# Designing a minibinder against an archaeal molybdopterin synthase sulfur carrier subunit

The target is the molybdopterin synthase sulfur carrier subunit from Archaea.

Target sequence: MPECVYQAAPPAQAMTSITVHVLAFGPAAERLGGRHHTKDVQQGTTAGALAVSLGLEDWLSMGMALAINGERVERDTVLGDGVELALLPPVSGG

Starting binder: SRLERRRRLYRWASEELEERMDRLVEAVERGVSDEEFERLASWVIWYREAMRDIGAELREEAPEYYEEAERLNRRAVEYIERERRRR

Predicted structure:
């Protein structure tokens, strides 16, 4: 009865990591140290959550725009495997 | 494809740059403080820099976008610098 073997089942989340390509332009590229980055995140991660993890919460709060595969999205949009997430200047005139 | 994604970002950024330029010009015409001018100009500069970077990514595959981005960038810079000299 190898209980350790039974409890060693891999977590379901081990198969749900996704790869996201981050594109930063202008001042965002300066802050992140380049225009192109690759990040592995948990499946279900939103565009905004990834931006926060990159240290960009302040700009996100100011209205930094996000685009997935060239299409503008809201920060609560869930990322897909292999997408490009672009970090863009604020869009709203507010 | 990568080319299509970059073209979509370019179209979006160019439309936003024009919108930000229109807002900046309108604000200057109505009279804005130096602080508000610089705030509005900084958003134009960010979009200009983004367009330049996107245009550079397209330079080999679609050089007309790079050339257009350079022209739009020059227009934005010239306006901002001229207005700064007036202040």
């Amino acid at each position: 009865m190898p209980e350790c073997v039974y409890q060693a089942a891999p977590p379901a989340q081990a198969m749900t990591s996704i790869t996201v390509h981050v594109l930063a332009f202008g001042p965002a590229a300066e802050r992140l140290g380049g225009r192109h980055h690759t990040k592995d995140v948990q499946q279900g991660t939103t565009a905004g959550a990834l931006a926060v993890s990159l240290g960009l919460e302040d700009w996100l709060s100011m209205g930094m725009a996000l685009a997935i595969n060239g299409e503008r999205v809201e920060r609560d949009t869930v990322l897909g495997d292999g997408v490009e997430l672009a970090l863009l200047p604020p869009v709203s005139g507010g | 494809s990568r080319l299509e994604r970059r073209r979509r970002l370019y179209r979006w950024a160019s439309e936003e740059l024009e919108e930000r330029m229109d807002r900046l010009v309108e604000a200057v015409e109505r009279g804005v403080s130096d602080e508000e001018f610089e705030r509005l100009a900084s958003w134009v500069i960010w979009y200009r820099e983004a367009m330049r970077d996107i245009g550079a990514e397209l330079r080999e595959e679609a050089p007309e976008y790079y050339e257009e981005a350079e022209r739009l960038n020059r227009r934005a810079v010239e306006y901002i610098e001229r207005e700064r000299r007036r202040r």

All structures and outcomes here are computed predictions, not laboratory measurements.

## Step 1

The replacement is isoleucine 54 to valine, on the binder's second helix, where Ile54 rests against target Phe25. What it produces is weaker predicted binding, so the starting sequence remains the working design. Valine still meets Phe25 but, being a carbon smaller, may cover the ring less well in these surroundings.

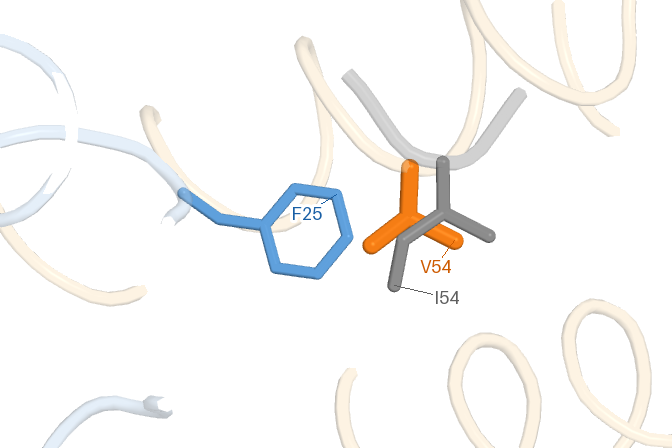
Isoleucine 54 to valine beside target Phe25, with the old side chain gray, the new one orange and the target blue. In every panel, a dashed line is a polar contact in that particular model; some don't hold up in repeat predictions, and the text doesn't count them.

## Step 2

Binder Trp43, on helix 2, has no consistent target contact. Tryptophan 43 to valine: a better predicted binder, and the new working design. Val43 only grazes target Pro90, and binder Asp53 loses its salt bridge to target Arg35. The contacts do not explain the gain, though removing bulk may ease crowding near the target's tail.

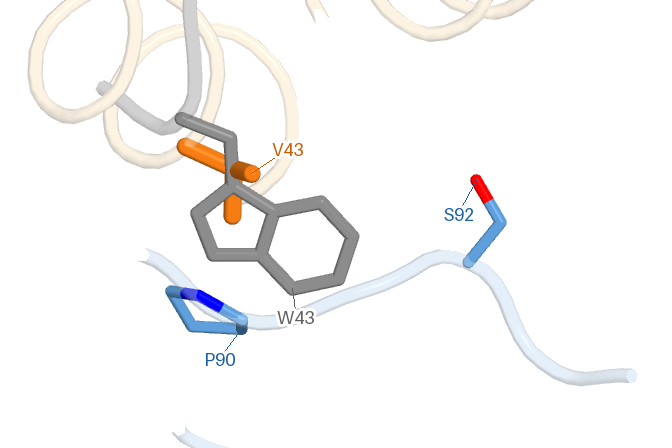
Tryptophan 43 to valine, with target Pro90 and Ser92.

## Step 3

Helix 2 takes tryptophan 46 to tyrosine, tyrosine 47 to isoleucine and glutamate 49 to valine. Trp46 lies against target Pro27, Trp59, Met62, Pro89 and Pro90. Tyr47 touches those last two prolines and hydrogen-bonds to their backbone, while Glu49 brushes target Gly26 and Pro27.

The combination is a loss for predicted binding and is dropped. Tyr46 keeps only Pro27 and Pro90, Ile47 touches Pro89, and Val49 meets Gly26. Isoleucine cannot supply the tyrosine's hydrogen bonds, a plausible but unisolated cause.

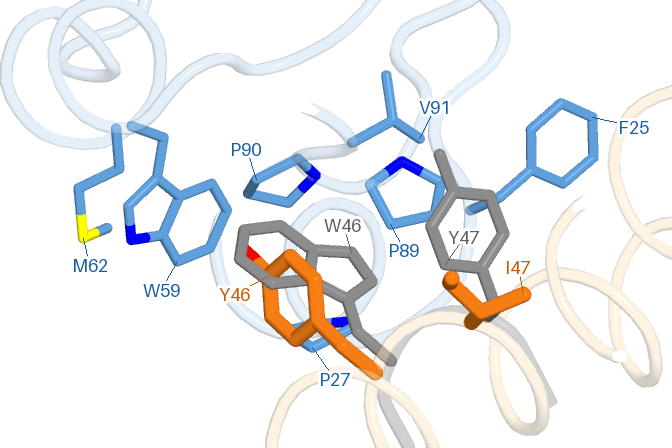
Tryptophan 46 to tyrosine and tyrosine 47 to isoleucine, with target Pro27, Pro89 and Pro90.

## Step 4

This step combines glutamate 16 to phenylalanine, glutamate 49 to serine and aspartate 53 to proline. Glu16, on helix 1, skims target Val91 and Ser92, and Glu49 skims target Gly26 and Pro27. Asp53 contacts target Phe25 and Arg35 and hydrogen-bonds to the Gly26 backbone.

What these produce is far weaker modelled binding, and they are discarded. No reliable pose emerges. Proline may distort helix 2 as well as removing a hydrogen bond, though the other replacements could contribute.

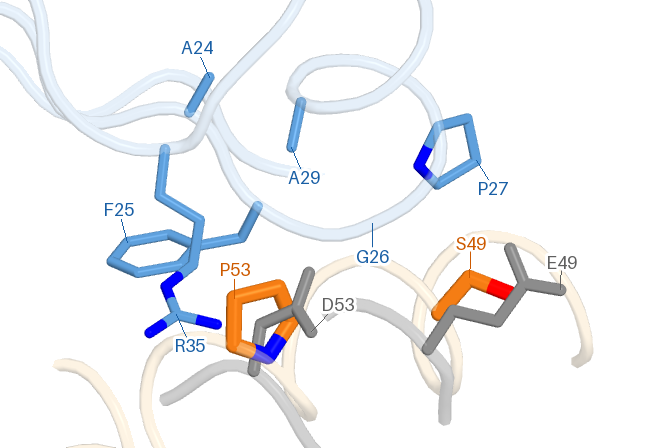
Aspartate 53 to proline and glutamate 49 to serine, overlaid on the earlier pose near target Phe25, Gly26 and Arg35.

## Step 5

Binder Trp46 spans target Pro27, Trp59, Met62, Pro89 and Pro90. Tryptophan 46 to tyrosine, alone: essentially no change in predicted binding, so tryptophan stays. Tyr46 retains Pro27 and Pro89, suggesting that the wider reach is dispensable and that the loss in step 3 involves position 47 or 49.

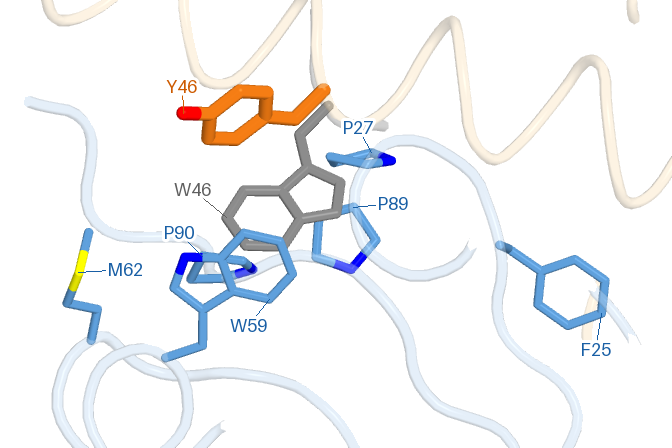
Tryptophan 46 to tyrosine, with target Pro27, Trp59, Met62 and Pro89.

## Step 6

Glutamate 16 to tryptophan comes with alanine 50 to glycine. Glu16 lightly touches target Val91 and Ser92, and Ala50, on helix 2, sits against target Pro89. The pair is a large loss for predicted binding and is not kept. The binder cannot be placed with confidence. Glycine may loosen the helix and give up the Pro89 contact, or tryptophan may crowd the target's tail.

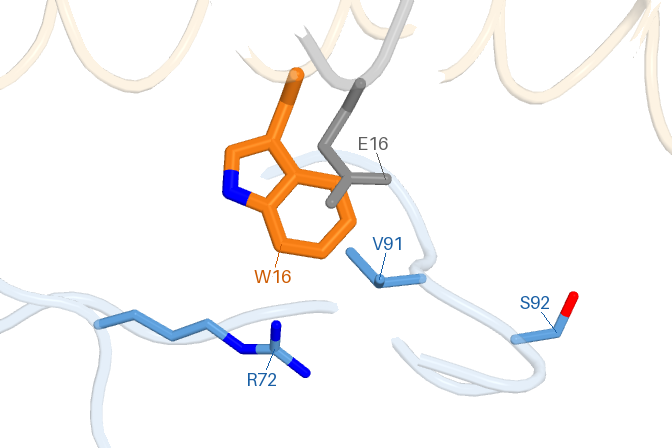
Glutamate 16 to tryptophan, with target Arg72, Val91 and Ser92.

## Step 7

Helix 1 takes tryptophan 12 to aspartate and arginine 20 to threonine. Trp12 covers target Ala65, Arg72, Leu88 and Val91. Arg20 touches target Ser92 and hydrogen-bonds to the backbone of Pro90 and Val91.

What the pair produces is weaker computed binding, and the working design stands. Binder Asp12 and Glu16 form salt bridges with Arg72, and binder Arg23 hydrogen-bonds to the Ser92 backbone, but Thr20 hardly reaches Ser92. The new polar contacts apparently fail to repay the lost packing and hydrogen bonds.

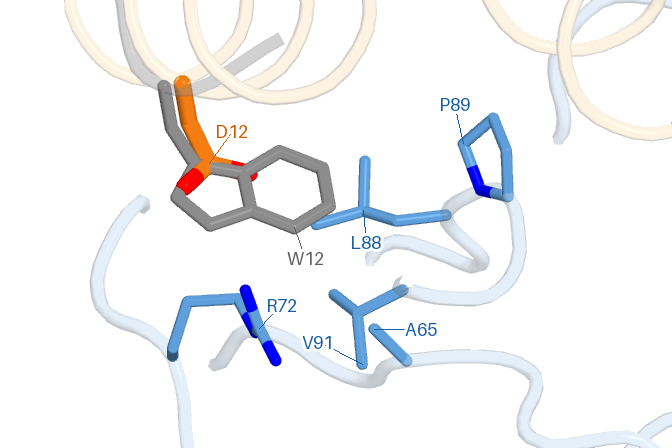
Tryptophan 12 to aspartate, with target Ala65, Arg72, Leu88 and Val91.

## Step 8

The replacements are tryptophan 12 to aspartate, glutamate 19 to tyrosine and tryptophan 46 to valine. Trp12 covers the patch around target Leu88, Trp46 lies over the target's prolines, and Glu19, on helix 1, makes no lasting contact. All three together: a much worse predicted binder, which is set aside. There is no dependable pose, perhaps because both helices lose a large nonpolar side chain at once.

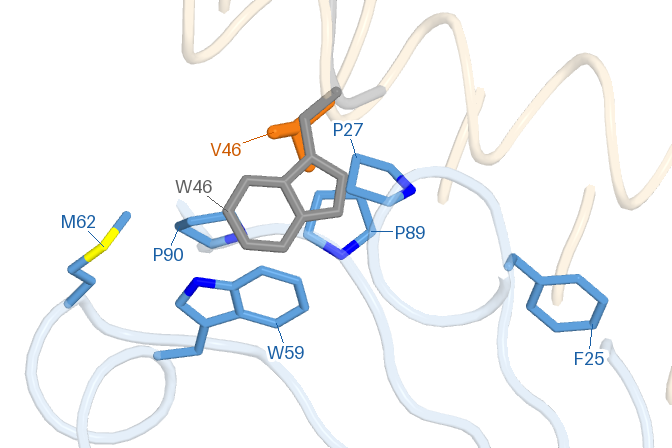
Tryptophan 46 to valine, overlaid on the earlier pose near target Pro27, Pro89 and Pro90.

## Step 9

Tryptophan 46 to arginine alters the residue facing target Pro27, Trp59, Met62, Pro89 and Pro90. It is roughly binding-neutral in the prediction and is not adopted. Arg46 lies along Pro27 and Pro89 and hydrogen-bonds to the Pro90 backbone. Its long carbon stem probably stands in for part of the ring.

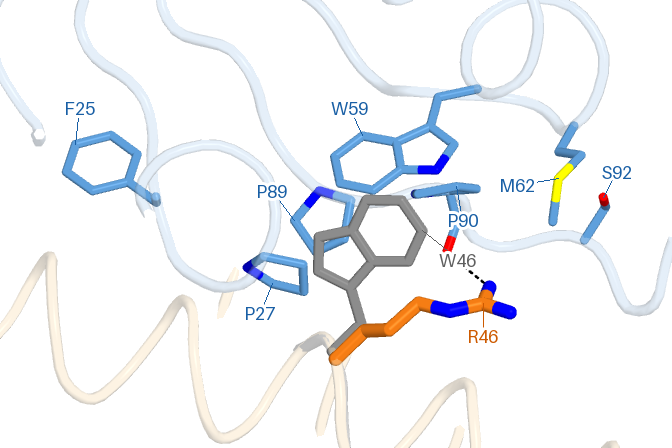
Tryptophan 46 to arginine, with target Pro27, Pro89 and Pro90.

## Step 10

Tyrosine 47 to tryptophan accompanies glutamate 49 to methionine. Tyr47 touches and hydrogen-bonds to target Pro89 and Pro90, while Glu49 just reaches target Gly26 and Pro27.

What they produce is tighter predicted binding, and both enter the working design. Trp47 keeps the Pro90 backbone bond and spreads across target Ala65, Leu88, Pro89 and Val91. Met49 settles against target Gly26, Pro27 and Glu30. Broader nonpolar contact and removal of a negative charge near Glu30 may both help, but their shares are unknown.

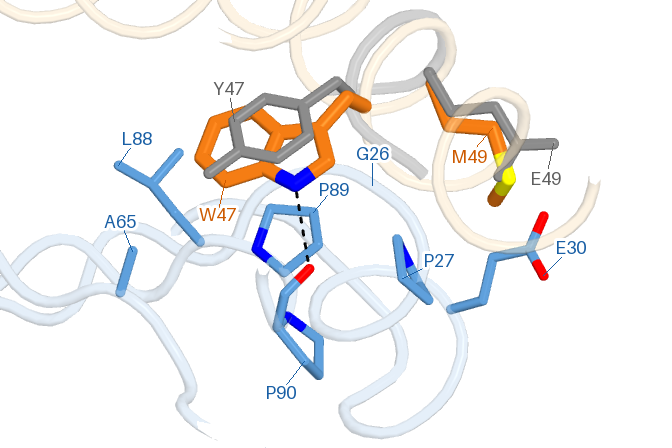
Tyrosine 47 to tryptophan and glutamate 49 to methionine, with target Pro27, Glu30, Leu88 and Pro90.

## Step 11

Binder Ile54 still leans on target Phe25. Isoleucine 54 to valine, in this new background: no real change in predicted binding, and isoleucine stays. Val54 keeps the Phe25 contact. The difference from step 1 may reflect extra support nearby, since binder Trp47 is present and binder Glu57 now also touches Phe25.

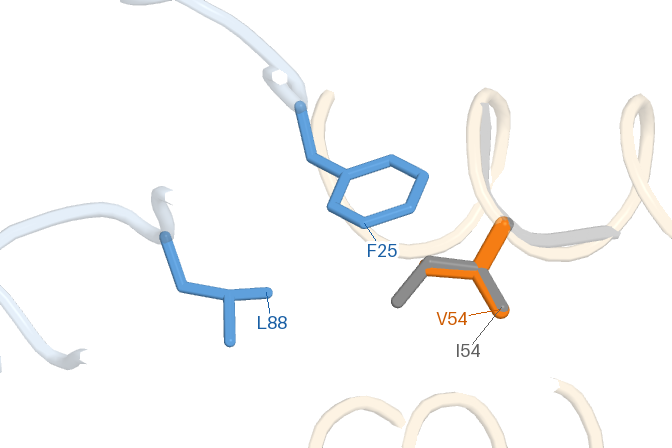
Isoleucine 54 to valine, with target Phe25 and Leu88.

## Step 12

Helix 2 takes tryptophan 46 to valine, aspartate 53 to histidine and glutamate 57 to glycine. Trp46 covers target Pro27, Met62, Pro89, Pro90 and Gly93, and Asp53 engages target Phe25, Gly26 and Arg35. Glu57 touches Phe25, forms a salt bridge with Arg35 and hydrogen-bonds to target His36.

The set is a heavy loss for modelled binding and is rejected. Without a trustworthy pose the cause is uncertain, but packing, charge pairing and helix stability could all suffer.

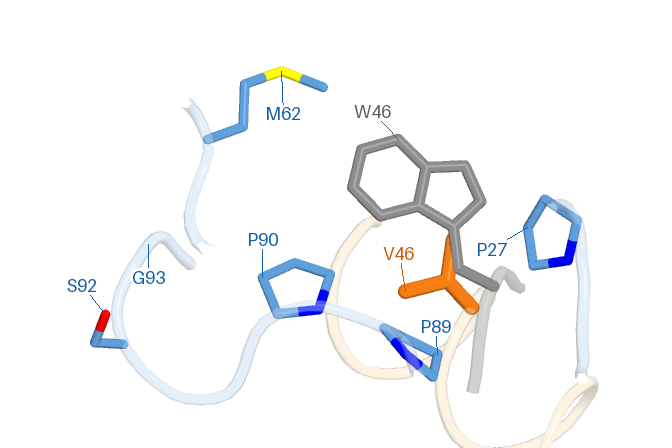
Tryptophan 46 to valine, with target Pro27, Met62, Pro89 and Gly93.

## Step 13

Arginine 2 to alanine changes a residue at the start of helix 1 with no stable target contact. What it produces is practically unaltered predicted binding, and Arg2 remains. Ala2 does not engage the target either, so the position probably lies outside the interface.

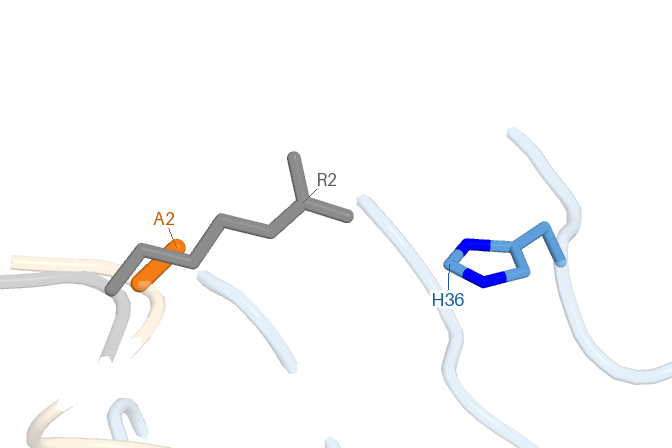
Arginine 2 to alanine, with target His36.

## Step 14

Valine 43 to tryptophan and methionine 49 to glutamate restore starting residues, alongside aspartate 53 to glutamate. Val43 now touches target Val91 and Ser92; Met49 meets target Gly26, Pro27 and Glu30; and Asp53 holds target Phe25, Gly26 and Arg35.

The trio: a far worse predicted binder, not carried forward. Glu53 preserves the aspartate's contacts, but Glu49 only grazes Gly26 and Pro27. Trp43 rests on target Pro90, and binder Arg39 and Trp46 lose target Gly93. This suggests that the reversions matter, without clearing Glu53.

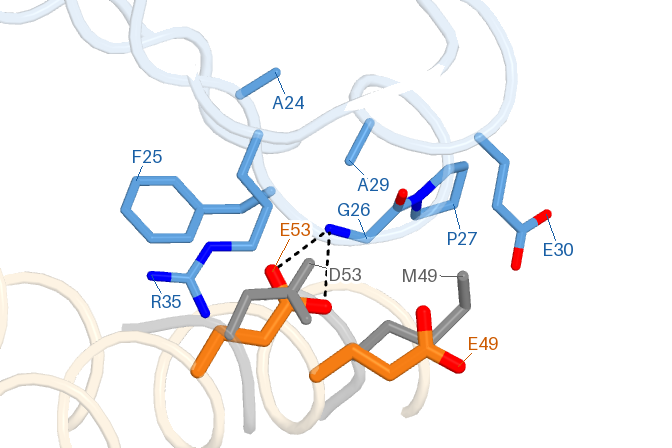
Aspartate 53 to glutamate and methionine 49 to glutamate, with target Phe25, Gly26, Glu30 and Arg35.

## Step 15

Valine 43 to asparagine is paired with alanine 56 to glutamate, both on helix 2. Val43 contacts target Val91 and Ser92, and Ala56 brushes target Arg35. The pair is about neutral for predicted binding and is left out. Asn43 hydrogen-bonds to the target's Pro90 backbone, perhaps offsetting lost packing, while Glu56 brushes Arg35 without forming a salt bridge.

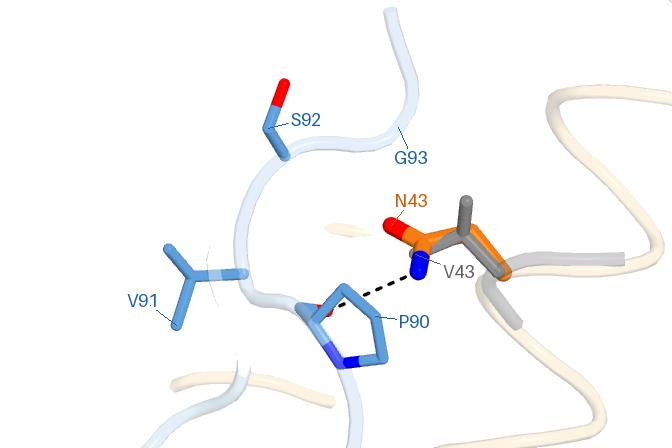
Valine 43 to asparagine, with target Pro90, Val91 and Ser92.

## Step 16

This step joins tryptophan 12 to isoleucine, leucine 58 to isoleucine and valine 77 to alanine. Trp12 now lies on target Ala65, Leu66, Ala67, Arg72 and Leu88. Leu58 (helix 2) and Val77 (helix 3) have no persistent target contact.

What they produce is tighter computed binding, and all three join the working design. Ile12 touches only Arg72, whose salt bridge shifts from binder Glu15 to Glu16, and binder Arg5 regains packing against target Glu84. Ile58 and Ala77 stay off the interface. The contacts offer no clear explanation, though the helices may settle differently.

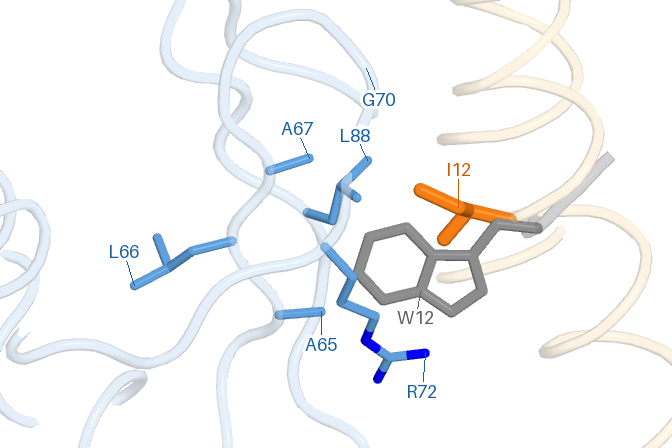
Tryptophan 12 to isoleucine, with target Ala65, Arg72 and Leu88.

## Step 17

Glutamate 57 to lysine reverses the charge of a residue that touches target Phe25, pairs with Arg35 and hydrogen-bonds to His36. It is a large loss for predicted binding, so glutamate stays. Lys57 loses those contacts and puts a positive charge beside Arg35, which binder Asp53 also stops touching. Repulsion likely compounds the missing salt bridge.

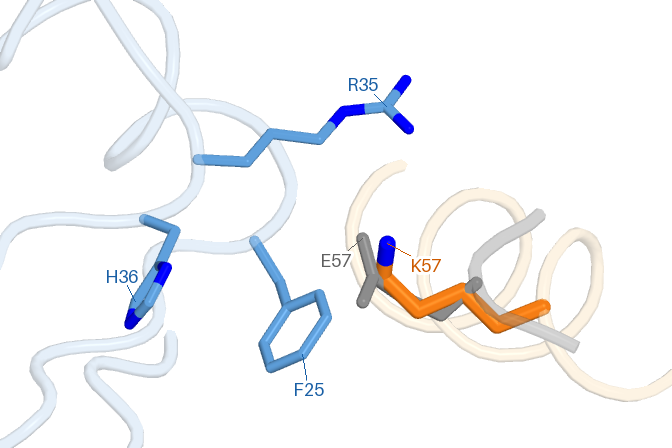
Glutamate 57 to lysine, with target Phe25, Arg35 and His36.

## The final design

The best design comes from step 16, with a confidently modelled interface and far better predicted binding than the start. It carries Ile12, Val43, Trp47, Met49, Ile58 and Ala77.

Final binder: SRLERRRRLYRIASEELEERMDRLVEAVERGVSDEEFERLASVVIWWRMAMRDIGAEIREEAPEYYEEAERLNRRAAEYIERERRRR

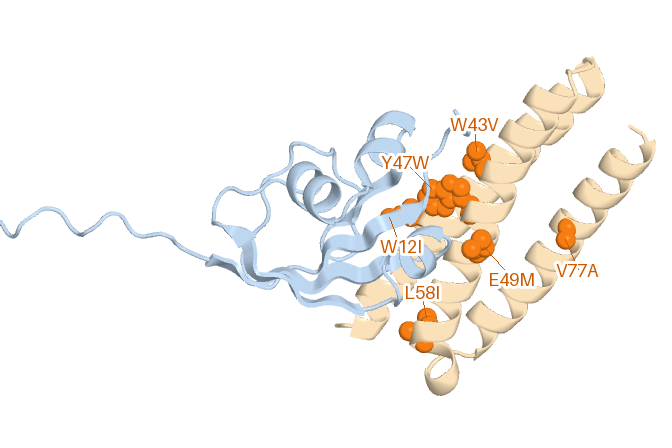
The final complex, with the target pale blue, the binder pale orange and side chains that differ from the start as orange spheres.

## What this target wants

The predictions favor a second helix that lays nonpolar side chains across target Phe25, Pro27 and Leu88 through Pro90. That means Trp47, which also donates a hydrogen bond to the target's backbone, together with Met49, supported by Ala50 and Ile54. Position 46 accepts tryptophan, tyrosine or arginine, while position 43 suits a compact residue such as valine. Further along, acidic Asp53 and especially Glu57 complement target Arg35.

On helix 1, the favored design keeps Leu9 against target Phe25, Arg5 and Arg6 opposite target Glu84, and Arg8 opposite target Glu71, although none is tested by replacement. Ile12 and Glu16 meet target Arg72, and Arg20 hydrogen-bonds to the target's tail.

The predictions argue most clearly against a positive charge at binder position 57, and also against tryptophan at 43. Proline or glycine within helix 2, aromatics at 16, aspartate at 12 and valine at 46 deserve caution too, though they appear only in combinations.